Changing a nanobody against a fungal Cx9C protein

A helix leucine, with a glutamine and an asparagine as its polar neighbours, marks this site on the mitochondrial Cx9C motif-containing protein 4 from Agaricomycetes. The binder was a 118-residue nanobody. A model computed every structure and outcome here, and nothing was measured.

Target: MPSKPACQAEACDLQSCLNKHAYQPEKCDTVLRQLYECCDKFHTETSGSGESSACPQHSVVQRWLRNHPKGGA

Starting nanobody: EVQLVESGGGLVQPGGSLRLSCTASGMSSSFLIMGWYRQAPGNQRELAATISGDGSTYYADSVKGRFTISRDKNTVYLQMNSLKPEDTAVYYCHLLALEPRYGLTNYWGQGTQVTVSS

Structure prediction before any mutation:
């Protein structure tokens, strides 16, 4: 199988969600969280040296996840 | 650093056609959604059409069947056919991108005027 950029499947899922909710991207927070959980793992496994077009910088990913915990409370 | 440059607006008679284009420059990654919003005087800005990075499209009911959005890399086009006076508005290019330094970010063009008048 040809290799894919890290977290591409999760990015595709985000894309599909955003297509459905073009005006209201906050309705895609669950899918965005899934992408950022993948990105967090990717950055950790590559010790910050890896790059993927599906992933923001590690610090951005970590800040978003801290501010958007599962369950909201 | 991301800039959206619109073109293609103008004055046209009812029933006429115009083609808008918008190019996103300064992007380091693929866009998630690009599209066109429009705003007539005294009204709220409203969505007209979008295209996603995977090619999926969406149209507001008011333009469906008359407008076609398409994409070539970081440039999107809006083909507007069968124009009506009600389509008169400033058309704004919109980009939703996943930025390395900022995460999900919205960008807007400065707008291009479309006027449909006899």

Numbering is sequential along each chain, with no antibody scheme applied. At the start, binder L32 and I33 in CDR1 and L96 in CDR3 rested on that leucine, target L18. Each mutant was made from, and compared with, the best design so far, called the incumbent. All changes were to the binder.

1. F31→A + R101→K left the ranking about level. In CDR1, F31 had only grazed target Q15, and alanine made no lasting contact. In CDR3, lysine skimmed target Q57 and V60 as arginine had. Binder I33, S52 and Y58 picked up packing without improving the result, and the starting design stayed.

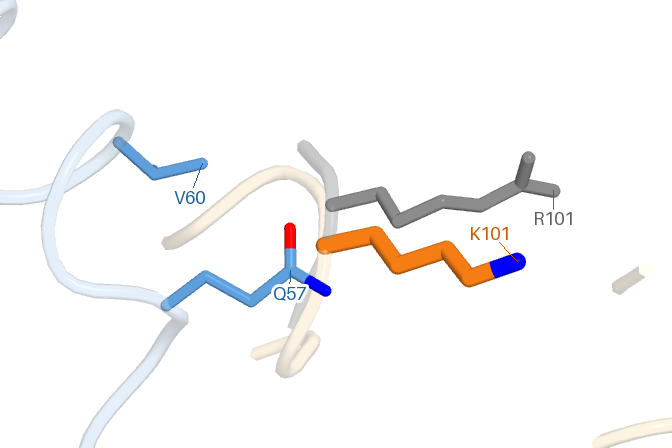
R101→K near target Q57 and V60, with the old side chain gray, the new one orange and target residues blue. Each close-up shows one of several predicted models, with close polar atoms joined by dashes; only those that persist from model to model count as bonds in the text.

2. S52→G + L104→K ranked worse. S52 in CDR2 had lightly touched target N19, while L104 in CDR3 had lain against target L32. The model could not place the mutant reliably. Putting a charge into a leucine pairing was a plausible cause, though the changes were not separated.

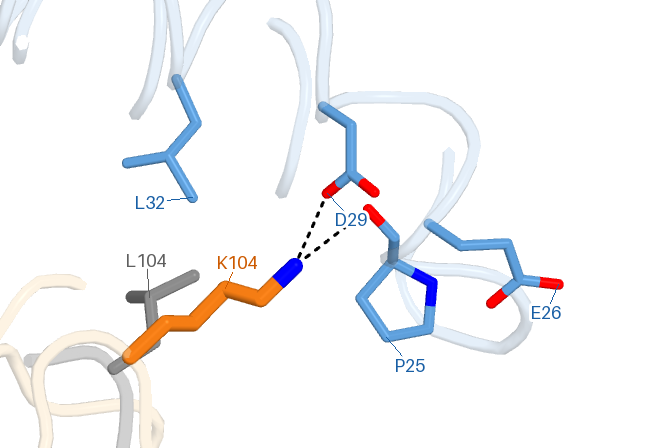
L104→K with target P25, E26, D29 and L32.

3. D54→G + L98→F made little difference and was not kept. In CDR2, a faint contact with target Q15 gave way to a backbone hydrogen bond to target N19. In CDR3, phenylalanine kept leucine's contacts with target Y36, A54 and P56 and also reached L35. The pose moved, however, and binder P100 lost its backbone bond to target Q57, perhaps cancelling the gains.

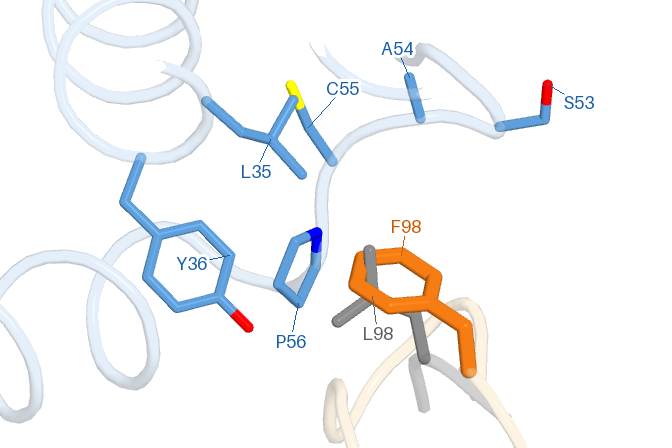
L98→F among target L35, Y36, S53, A54, C55 and P56.

4. L32→R + L104→Q was expected to hurt. Binder L32 had covered target Q15 and L18, and binder L104 had met target L32. With both leucines replaced by polar residues, no dependable pose emerged, possibly because too much hydrophobic contact had gone.

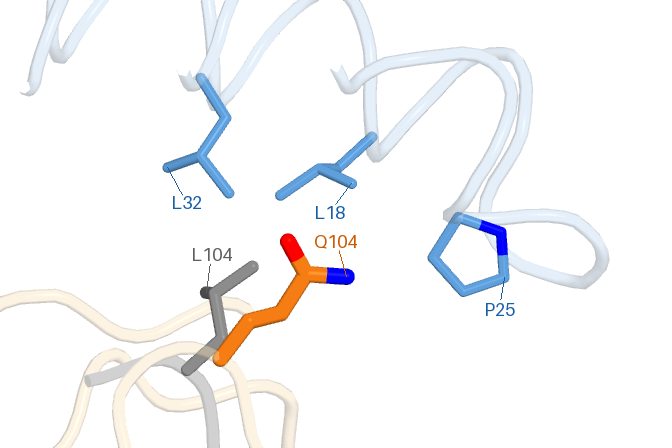
L104→Q with target L18, P25 and L32.

5. T50→R + L104→T lowered predicted affinity. T50 in CDR2 had just reached target A22, and the mutant's placement was uncertain. Arginine may have been too long there, but the recurring feature of the losses so far was a polar replacement for binder L104.

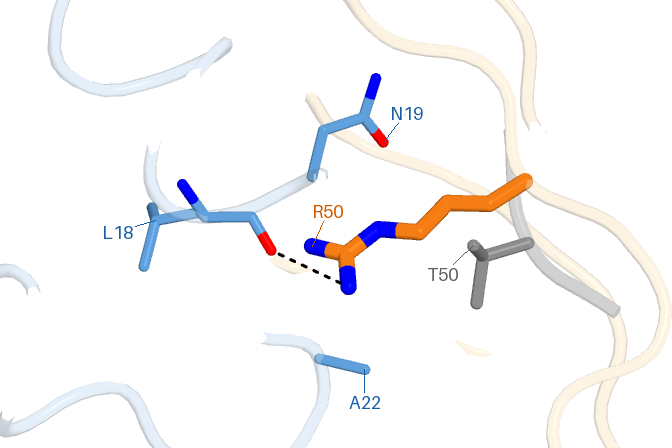
T50→R near target L18, N19 and A22.

6. With L32→I + L98→F, the ranking hardly moved. Isoleucine held target L18 but gave up Q15, while phenylalanine added target L14 and L35. The pose shifted again, and the backbone bond to target Q57 passed from binder P100 to R101. The broader aromatic contact brought no net benefit in this pairing either, so the starting design remained.

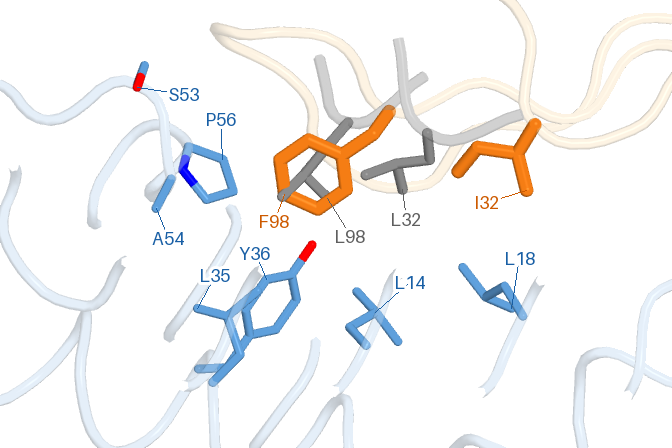
L98→F + L32→I with target L14, L18, L35, Y36, S53, A54 and P56.

7. S56→T + Y58→N, both in CDR2, ranked better and became the incumbent. Serine had brushed target N19, whereas threonine hydrogen-bonded to it and packed against it. Threonine keeps the hydroxyl and adds a methyl, which may suit an amide that offers both a bonding partner and a surface. Neither residue at binder position 58 made steady contact, though its contribution could not be excluded.

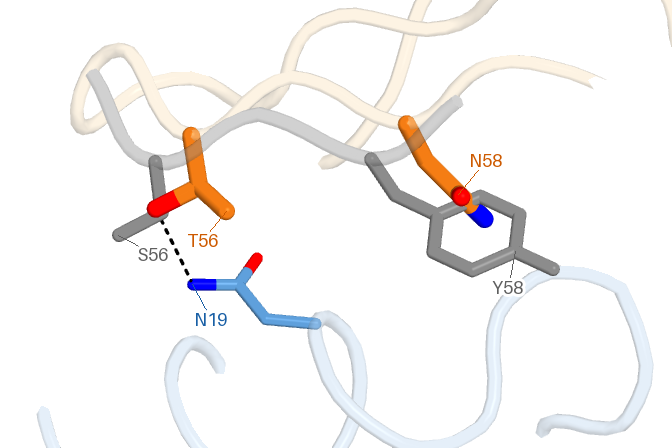
S56→T + Y58→N beside target N19.

8. F31→N + L104→R ranked far worse, and the model found no convincing pose. In this incumbent, binder F31 only skimmed target Q15, and L104 only skimmed target Y36. Such slight contacts did not explain so large a loss, although the result again fitted a preference for a nonpolar residue at 104.

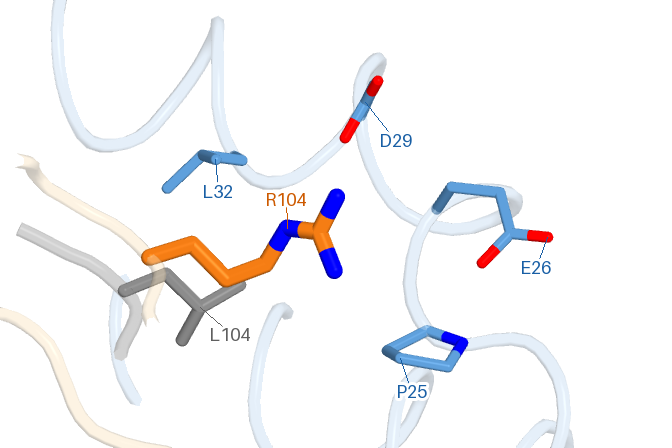
L104→R with target P25, E26, D29 and L32.

9. S52→G on its own raised predicted affinity and was carried forward. Serine had by then formed a hydrogen bond to target N19, while glycine only brushed Q15 and N19. Meanwhile, binder framework residue Y37 gained a hydrogen bond to the backbone of target Y23. Removing the side chain may have let the nanobody settle more comfortably. This also pointed to lysine as the problem in mutant 2, although the background differed.

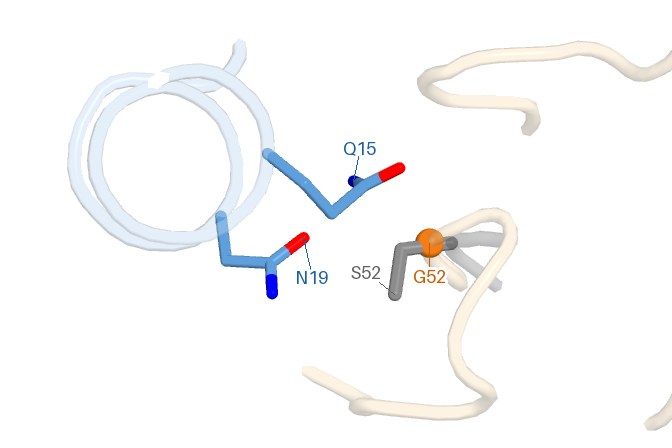
S52→G beside target Q15 and N19.

10. I33→V + N106→S was expected to help, giving the next incumbent. The shorter valine kept target L18 and added A22. Binder H94 and L96 also came onto target A22, and L104 onto target L18. Position 106 in CDR3 had no steady contact before or after, so closer seating around valine was the likelier, though unproven, explanation.

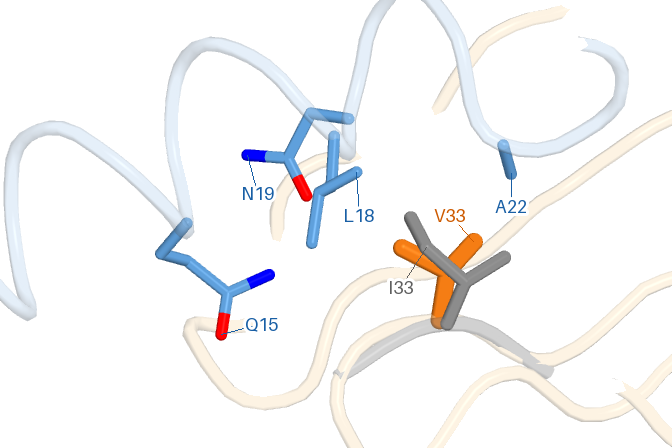
I33→V with target Q15, L18, N19 and A22.

11. D54→Y + G103→W cut predicted affinity sharply. Binder D54 had leaned on target Q15 and hydrogen-bonded to N19, and G103 in CDR3 had sat lightly by target Y36, P56 and V60. No reliable pose remained. Either large ring could have crowded the interface, and tyrosine also removed the aspartate's bonding carboxylate.

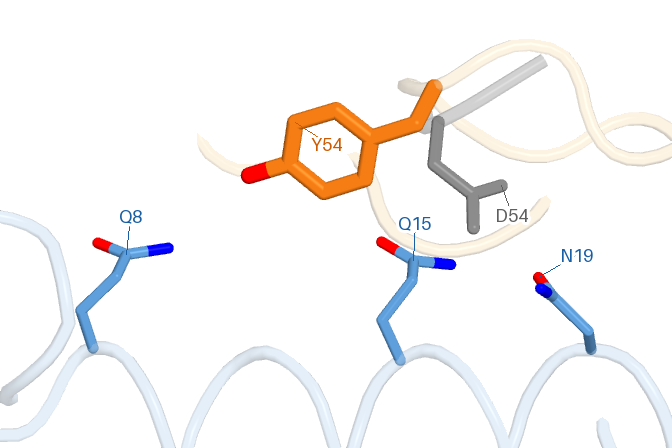
D54→Y, laid onto the earlier design's pose, with target Q8, Q15 and N19.

12. T50→D + G103→R also ranked far worse, with the binding mode left unresolved. Binder T50 had made only glancing contact with target N19. Both replacements for G103 were large, suggesting that the loop needed glycine's size or flexibility. Both replacements for T50 were charged, however, and none of these changes was tried alone.

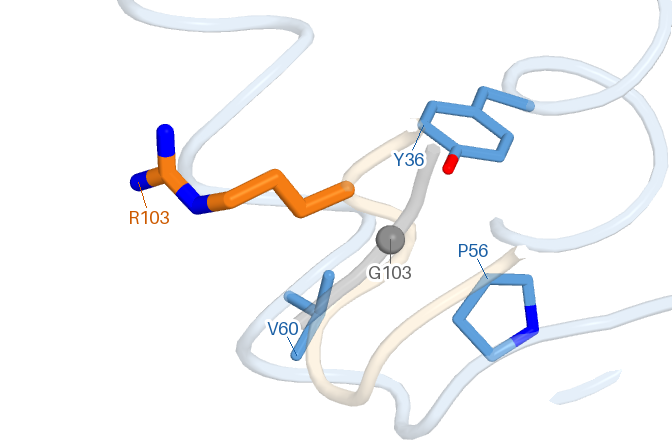
G103→R, laid onto the earlier design's pose, with target Y36, P56 and V60.

13. For L96→I + R101→H, both in CDR3, predicted affinity was much lower. Isoleucine still met target L18 and A22, and histidine turned a faint contact with target Q57 into packing and a hydrogen bond. The losses lay elsewhere: binder L32 lost its backbone bond to target Q15, V33 left target A22, and D54 lost its bond to target N19. A local gain apparently came at the expense of CDR1 and CDR2.

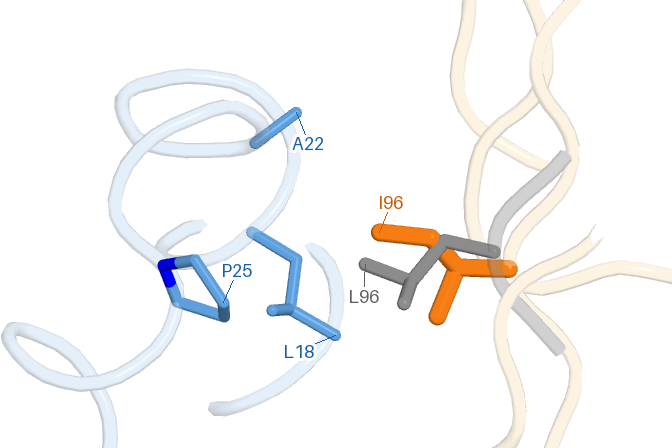
L96→I with target L18, A22 and P25.

14. L32→N + P100→R ranked better and replaced the incumbent. Asparagine preserved the backbone hydrogen bond to target Q15, an interaction that needs no particular side chain. In CDR3, arginine kept proline's backbone pairing with target Q57 and added another hydrogen bond to it, as a long donor side chain can. Binder F31 also settled onto target A11 and A54. Either change could have contributed.

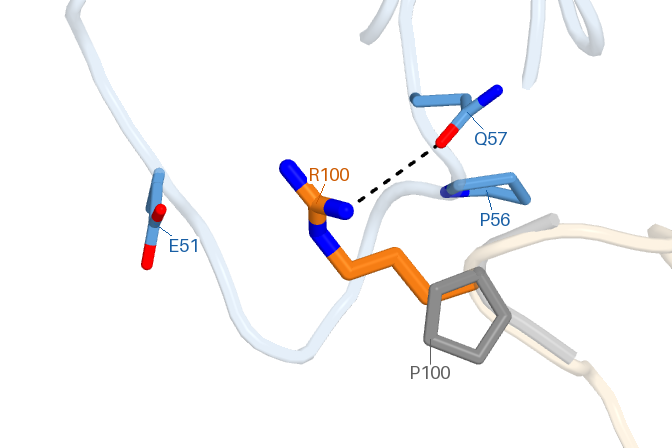
P100→R with target E51, P56 and Q57.

15. F31→M + G52→K was expected to hurt badly. Methionine kept target A11 and exchanged A54 for Q15, while lysine pressed against target N19. Binder R100 gained packing on target Q57, but V33 came off target L18 and A22, and D54 lost its packing on Q15. Given the earlier benefit of glycine at 52, lysine may have wedged the surfaces apart.

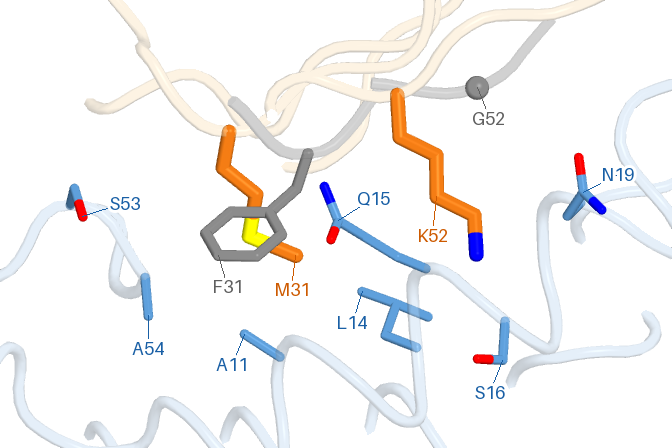
F31→M + G52→K with target A11, L14, Q15, S16, N19, S53 and A54.

16. F31→V + L96→V ranked about the same, so the incumbent stayed. Valine at 31 met target L14 and Q15 in place of A11 and A54. Valine at 96 kept target A22 and P25 but lost L18. Smaller hydrophobic residues were thus tolerated together, which argued against side-chain branching alone as the cause of mutant 13's loss.

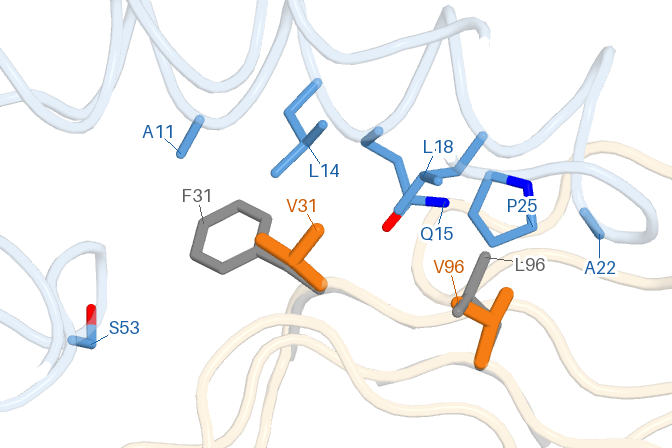
F31→V + L96→V with target A11, L14, Q15, L18, A22, P25 and S53.

The best design was mutant 14, carrying L32→N + I33→V + S52→G + S56→T + Y58→N + P100→R + N106→S. It ranked far better than the start, and its interface was predicted with confidence.

Final nanobody: EVQLVESGGGLVQPGGSLRLSCTASGMSSSFNVMGWYRQAPGNQRELAATIGGDGTTNYADSVKGRFTISRDKNTVYLQMNSLKPEDTAVYYCHLLALERRYGLTSYWGQGTQVTVSS

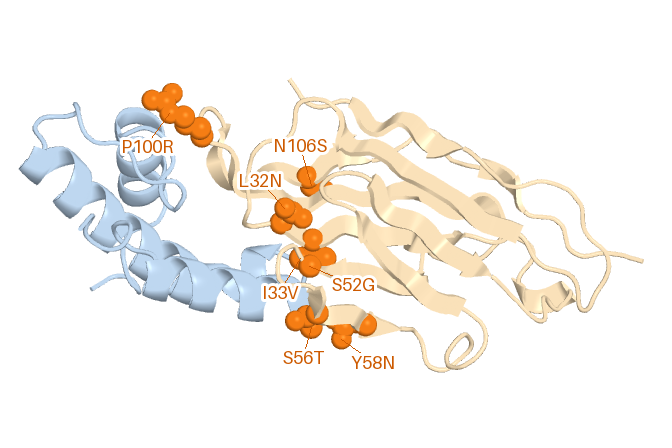
The whole final complex, with the target pale blue, the binder pale orange and side chains that differ from the start as orange spheres.

Against this target, the predictions favor compact hydrophobic side chains around target L18: binder V33 and L96, which also cover A22, and L104, which also meets target L32. Binder L98 suits the patch of target L14, Y36 and P56, and framework Y37 and W108 rest on target Y23. Binder position 31 accepts nonpolar residues of several sizes.

Around this core, they favor short polar residues facing target N19: binder D54 and T56, with N58 bonding to its backbone in the final model. Target Q15 pairs with the binder backbone at 32, and target Q57 with a hydrogen-bonding residue such as R100. Glycine is preferred at binder 52, the only change shown to help by itself.

The predictions disfavor polar or charged residues at binder 104, bulk at 52, 54 or 103, and charge at 50, though these warnings all come from paired changes. New contacts at the edge appear to be a poor trade when they loosen the hold on target Q15, L18, N19 and A22.